A surface that mixes exposed hydrocarbon with acids and bases poses a chemical problem: a binder must cover the greasy parts without stranding charges away from water. The target here was a DsbA family protein from Streptomyces, and the binder a 63-residue minibinder with two helices.

Target: MNDSAPASPARPVLDVWCELQCSDCGTALEDLHALRERYGDRLELRLRHFPLDKHKHAYAAAQAAEEALDQGQGWPFVEAVLARVAEFDSAGEQVLLDVARELGLDAEELDTALIDGRHTLIVDADQAEGKAIGVTGTPTYVIDGERLDGGQSQEGLRERIETIVDRLLAA

Starting binder: MSEEEFLYFLEEALKKQIKYYLERFEKRRNAKSGKSIEEIIEDIIREFIRNLEYYLRRELRRR

Computed backbone of the complex, before any changes:
Amino acid sequence: MNDSAPASPARPVLDVWCELQCSDCGTALEDLHALRERYGDRLELRLRHFPLDKHKHAYAAAQAAEEALDQGQGWPFVEAVLARVAEFDSAGEQVLLDVARELGLDAEELDTALIDGRHTLIVDADQAEGKAIGVTGTPTYVIDGERLDGGQSQEGLRERIETIVDRLLAA
Amino acid sequence: MSEEEFLYFLEEALKKQIKYYLERFEKRRNAKSGKSIEEIIEDIIREFIRNLEYYLRRELRRR
């Protein structure tokens, strides 16, 4: 839903379609850190959920990331979970609570959010929108209507994003 | 999403949430739940409205 007037340029938004059991999303963090350093708050990095059915805990992890975002530490939570993906096999969803505690988040509220499902509509909406625009894997980037696939080839990807951002900021 | 696509999405999301609620309710039936059909309906509606509120708040923050 977009009703803004064209009187002044909007801040560019990079949508990052991500799945927290996906190792390629972990690799992508290097590019996201570089973009964050280069543009600061002139570029919004926006997490978009795309849990894959084959990954048993991805749906719960997406909900936990939304709760962490509400508590003010969305991206730190995502990064920490991606660093511990292998632990899902033995610990299941306890990985999410452990990460929350290590970050100083309210892990009991995060557990409550997983139980009551308060964020499921957000996760489902992101997934539905991703499918509608052709997202088939993670990570996938969208900026200014252009979809850039990050899971297959990453050569020149950050430079392409920077070109688009620079153009939007100059407009 | 278009309005039509969004309405379809909401229909599917509501079906999913009803299933989720009934699965949790079935687990509680071993504990002799006393909820009427009307109370079950009210619970489902309340949970869906809450989830919609979280979604709408996120969308407003993105403006």

All structures and binding effects were computed, and would need experiments to confirm them.

Initially, the binder's F9, L10, L52 and Y55 gathered around L121 on a target helix, while K16, R50, R58 and R61 paired with the target's D124, D116, D126 and D70, respectively. Each mutant was built on and compared with the best design so far, called the reference.

The first change was R63H, at the binder's tip. Predicted effect on its hold on the target: looser. Neither residue made steady contact with the target, so the contacts left this unexplained.

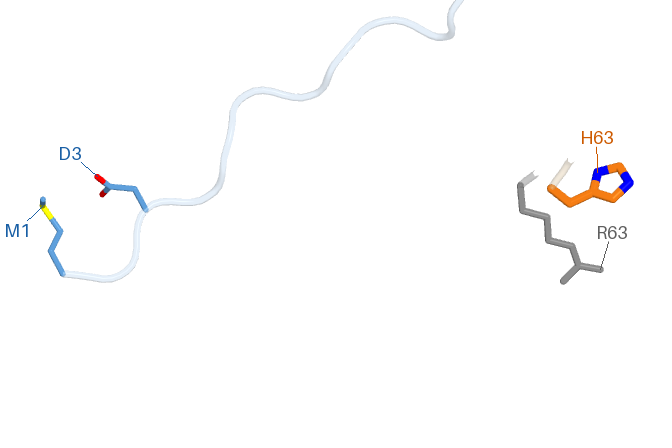
R63H near the target's M1 and D3, with the old side chain gray, the new one orange and target residues blue. Here and below, any dashes link polar atoms that lie close in one sampled model; the text goes by what most predictions agree on, which may be fewer bonds.

Our calculations indicated that R24W in helix 1, with R62D and R63W at the binder's end, disfavored complex formation. The pose shifted, with W24 against the target's I115 and W63 against a patch including L69 and W75. However, D62 gave up arginine's contacts with the target's R46 and L47 and approached E44, a like charge. The new aromatic contacts apparently did not compensate.

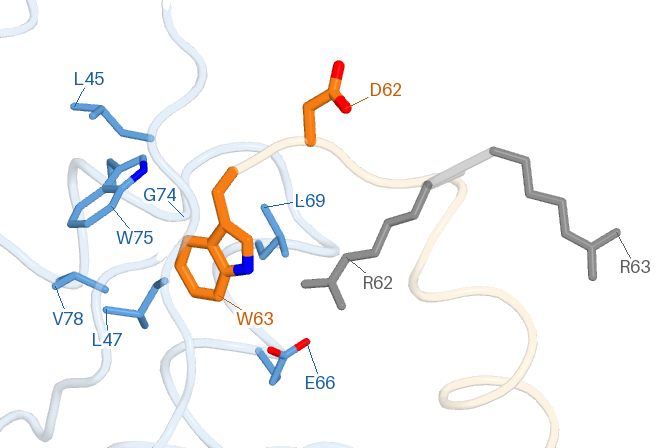
R63W and R62D near the target's L47, L69 and W75, with the old binder laid onto the new pose.

The predicted outcome of K35M, in the binder's loop, was a gain in binding. Neither side chain touched the target steadily, suggesting an indirect effect. The binder's Y20 gained contacts with the target's Y59, Q63 and G117, while R50 let go of D116. This mutant became the reference.

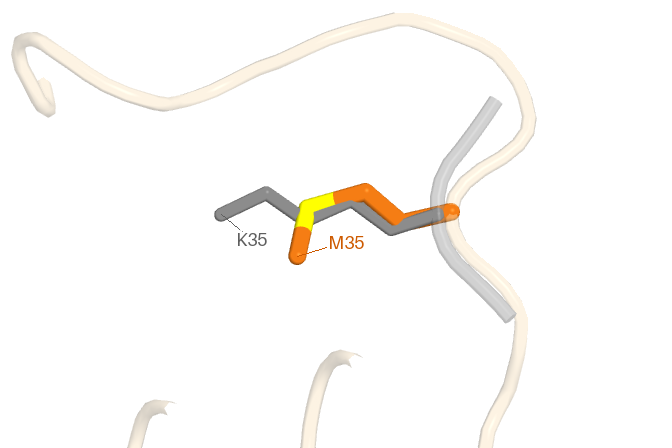
K35M, with the old binder laid onto the new pose and no target residue close enough to draw.

Next came R24K in helix 1. Modelled effect on the binder's hold: looser. Arginine had formed a salt bridge with the target's E93 and rested on I115, and lysine did neither. Charge alone seemed insufficient in this pose, perhaps because lysine is shorter.

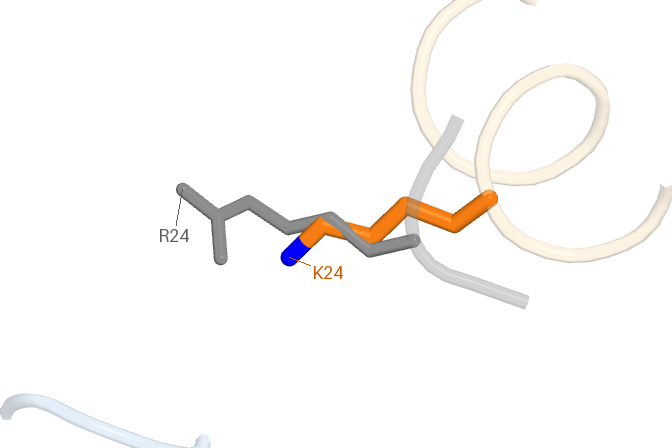
R24K, with the old binder laid onto the new pose and no target residue within drawing range.

Our calculations indicated that K27F, further along helix 1, disfavored complex formation. Lysine had lain against the target's I115, but phenylalanine found no steady partner, and the neighboring R28 lost its contacts with I115 and D116. A flexible chain may have fitted where a rigid ring could not.

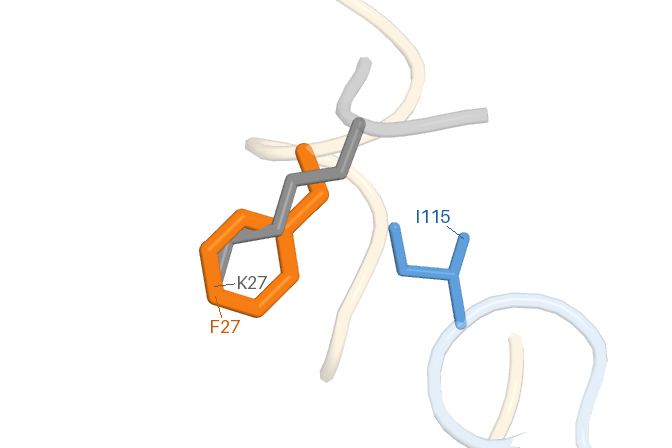
K27F beside the target's I115.

The computed outcome of K16R and K27R in helix 1, with Y55V in helix 2, was a large loss of binding. No reliable pose emerged. The lysines had engaged the target's Y59, D124 and I115, and the tyrosine had covered L121, I122 and A125. Valine may have been too small for that patch, although the changes were not tested separately.

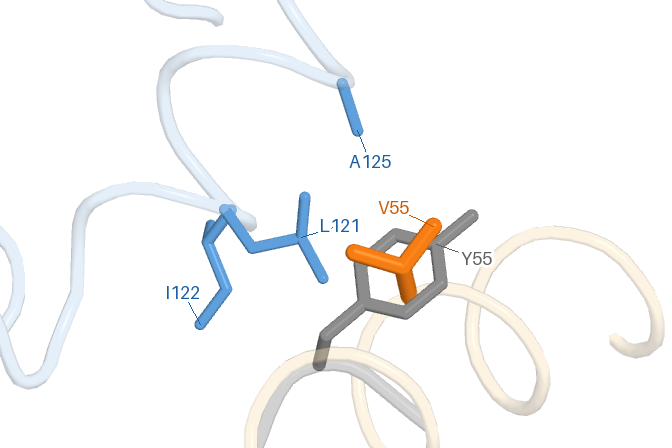
Y55V beside the target's L121, I122 and A125.

Another mutant combined F25V in helix 1 with R62Y in helix 2. Predicted effect on the hold: looser. Position 25 had no steady target contact with either residue. Y62 removed a positive charge from beside the target's R46 and R48 and hydrogen-bonded to R46 and L47, but gave up a salt bridge with D126. Either change could have been responsible.

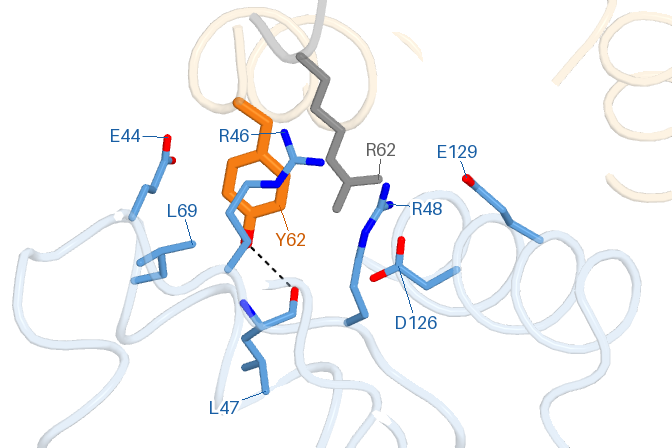
R62Y near the target's R46, L47, R48 and D126.

Our calculations indicated that F9R and R28Y in helix 1, with Y55W in helix 2, strongly disfavored complex formation. The binder could not be placed with confidence. F9 had rested on the target's D124 and A125, R28 had paired with D116, and Y55 had covered the L121 patch. Charge or extra bulk on that nonpolar surface were plausible causes, as was the loss of R28's charge.

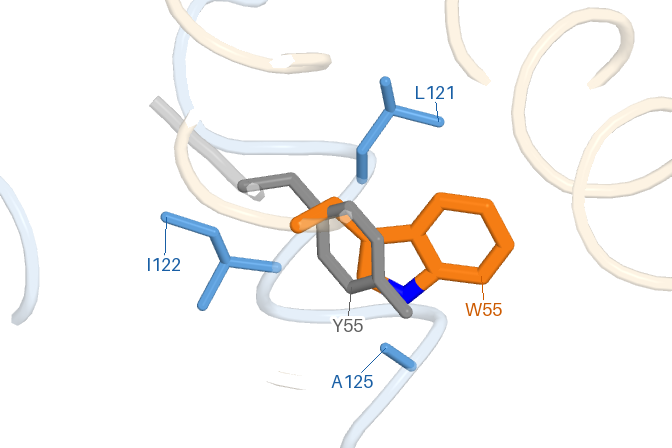
Y55W beside the target's L121, I122 and A125.

The predicted outcome of K27I, R29Y and N51D was a large loss of binding, with no dependable pose. In helix 1, K27 had touched the target's I115 and R29 had hydrogen-bonded to T112. In helix 2, N51 had bonded to the backbone of G117. All of these partnerships were put at risk together, so no single cause could be identified.

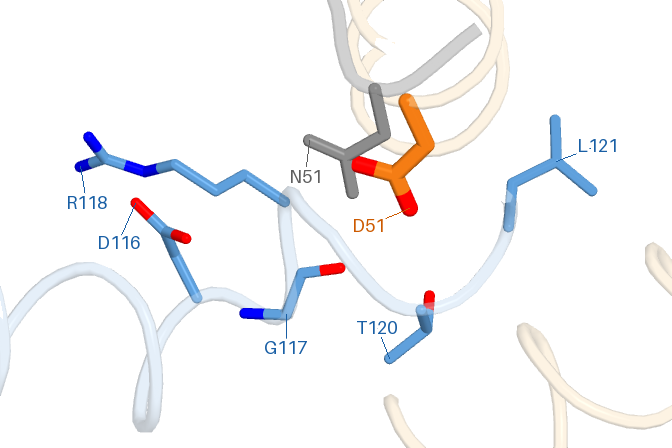
N51D near the target's G117, R118 and T120.

The change R24W was then made alone. Computed effect on the hold: looser. Like lysine, tryptophan kept neither the salt bridge with the target's E93 nor the contact with I115. The binder's Y20 again lost its hydrogen bonds to Q63 and L114, suggesting that R24 helped seat this stretch of helix 1.

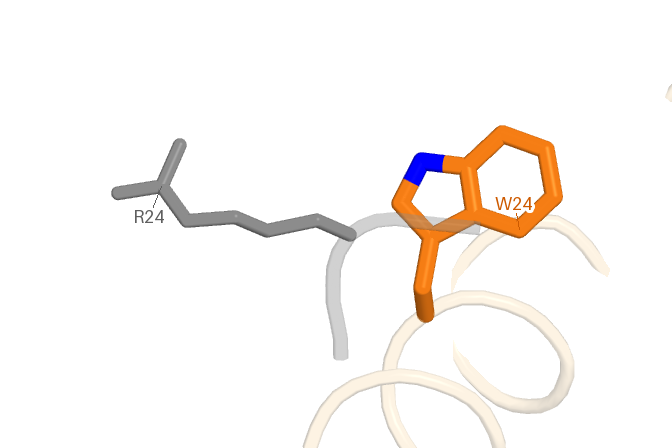
R24W, with the old binder laid onto the new pose and no target residue near enough to show.

Our calculations indicated that A13L in helix 1, with Y55F and R62Y in helix 2, favored complex formation. L13, like alanine, only grazed the target's L121. F55 kept tyrosine's contacts with L121, I122 and A125, so the hydroxyl appeared dispensable. Y62 lay against the target's R46, possibly relieving repulsion, although it had also appeared in a mutant that fared worse. The credit belonged to the combination, which became the reference.

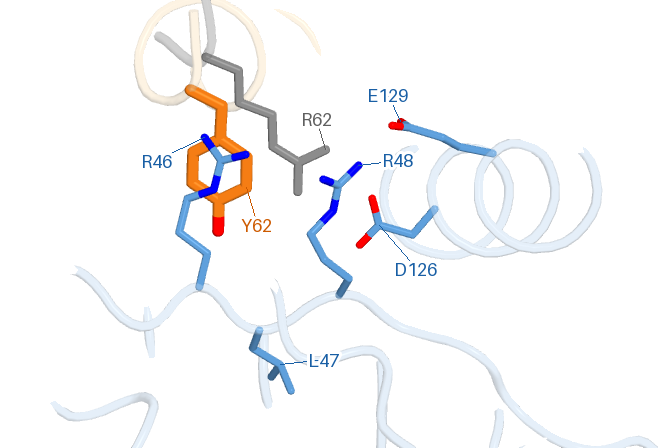
R62Y near the target's R46, R48 and D126.

The modelled outcome of Y20Q in helix 1 and Y54R in helix 2 was a large loss of binding. Q20 found hydrogen bonds to the target's Y59 and T120, but lost tyrosine's links to Q63, L114 and G117. Y54 had lain across the target's R118 and H119, whereas R54 paired with D70 but brought a positive charge close to R118. The new polar contacts seemed poor substitutes for the rings.

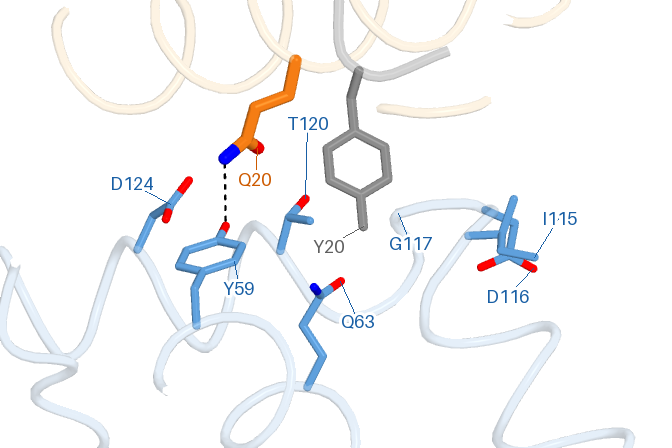
Y20Q near the target's Y59, Q63, G117 and T120.

Then came Q17L in helix 1 and E47M in helix 2. Predicted effect on the hold: looser. Leucine lost glutamine's faint contact with the target's D116, while methionine touched D116 as glutamate had. These small differences explained little, though the binder's Y20 also lost its hydrogen bonds to Q63 and L114.

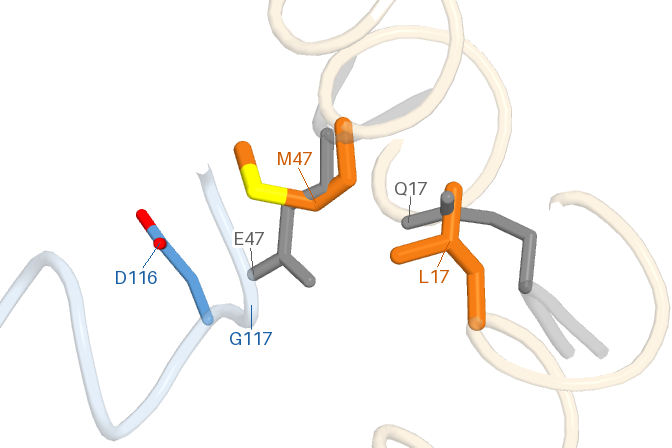
E47M and Q17L near the target's D116 and G117.

Our calculations indicated that K16M in helix 1 and N51D in helix 2 favored complex formation. Methionine exchanged the salt bridge with the target's D124 for packing along D124, Q127 and A128. D51 lost asparagine's hydrogen bonds but stayed against the target's R118, where a negative charge was plausibly welcome. The pose shifted, bringing the binder's Y8 onto K131 and A132 and drawing Y20 away from Q63. Both changes entered the reference.

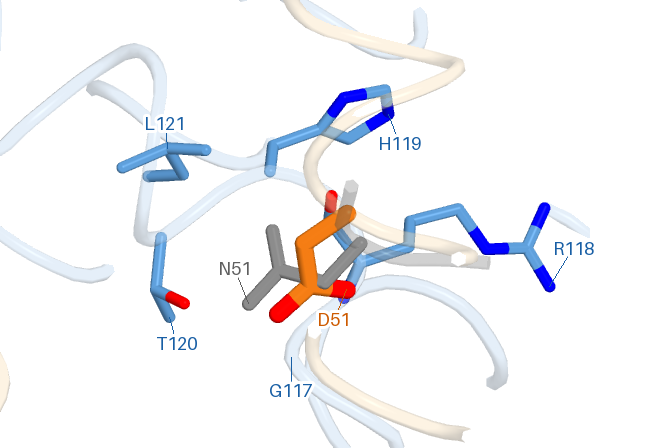
N51D near the target's G117, R118, T120 and L121.

The predicted outcome of Y20F in helix 1 and R50Q in helix 2 was a loss of binding. F20 rested on the target's T120 just as tyrosine had. Q50 lost all of arginine's contacts, including the salt bridge and backbone hydrogen bond with D116, which made it the likelier cause.

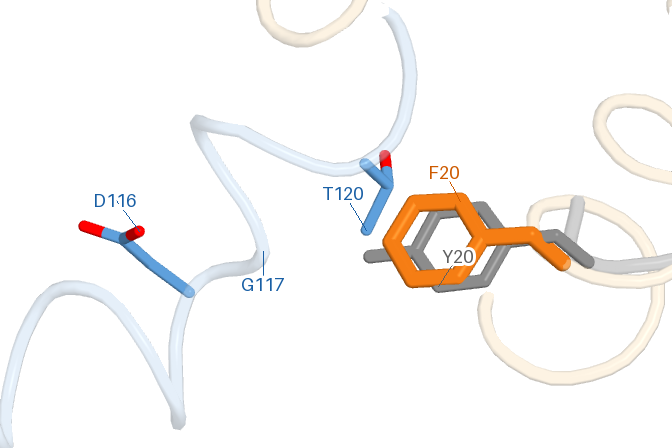
Y20F near the target's D116, G117 and T120.

The next change was R58M in helix 2. Computed effect on the hold: much looser. Arginine had bridged the target's E66 and D126 while lying on I122, whereas methionine only brushed I122. Those salt bridges apparently far outweighed any repulsion from the target's nearby R48.

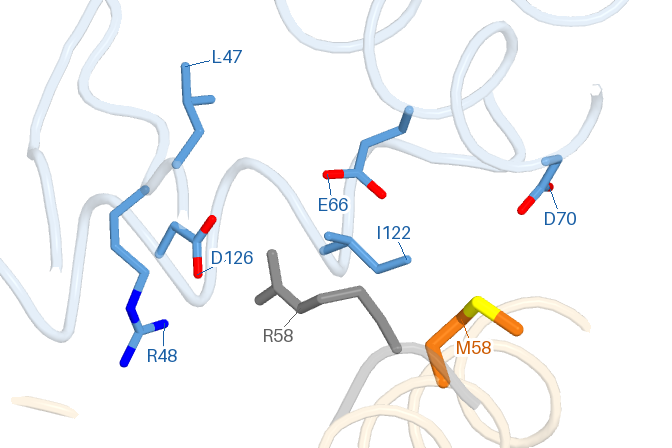
R58M near the target's R48, E66, I122 and D126.

Our calculations indicated that E5M, M16K and R24K, all in helix 1, were roughly neutral toward complex formation. M5 settled on the target's I133, which glutamate had only grazed. K16 still touched D124 and hydrogen-bonded to Q127, but lost A128. R24 had been marginal in this pose, so lysine probably had little to lose there. The reference was kept.

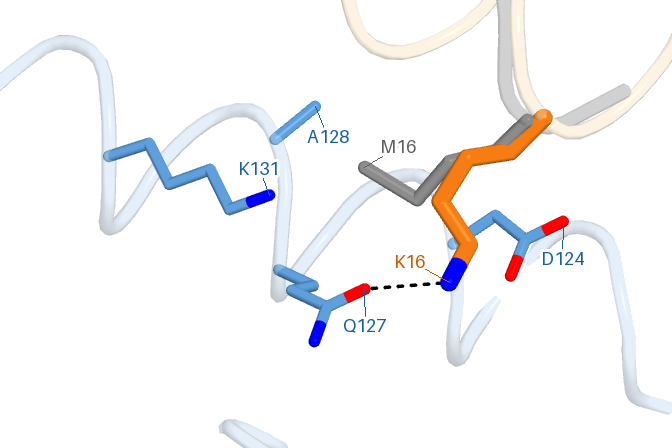
M16K near the target's D124, Q127, A128 and K131.

The best design overall therefore carried A13L, K16M, K35M, N51D, Y55F and R62Y. It had a confidently modelled interface and was predicted to bind far better than the starting binder.

Final binder: MSEEEFLYFLEELLKMQIKYYLERFEKRRNAKSGMSIEEIIEDIIREFIRDLEYFLRRELRYR

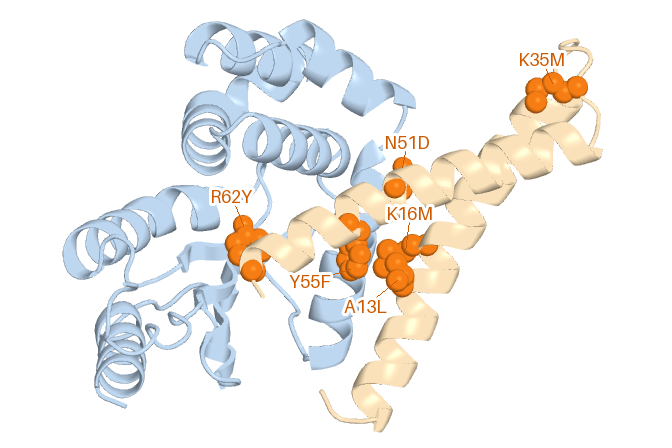
The final complex, with the target pale blue, the binder pale orange and side chains that differ from the start as orange spheres.

Taken together, the predictions favored nonpolar cover for the target's L121, I122, A125 and A128, supplied by the binder's F9, L13, F48, L52 and F55. Around this core, they favored arginine at binder position 58 to meet the target's E66 and D126, the clearest single requirement. More tentatively, they favored R50 against D116, with Y54 and D51 beside the target's R118, and rings at binder positions 20 and 62 against T120 and R46. Position 16 appeared to accept either methionine or lysine.

The predictions argued against removing the charge at position 58, or replacing R24 or K27 while they engaged the target's I115. Combinations that shrank or enlarged the ring at position 55, charged position 9, or removed the rings at 20 and 54 together also fared very poorly in the calculations.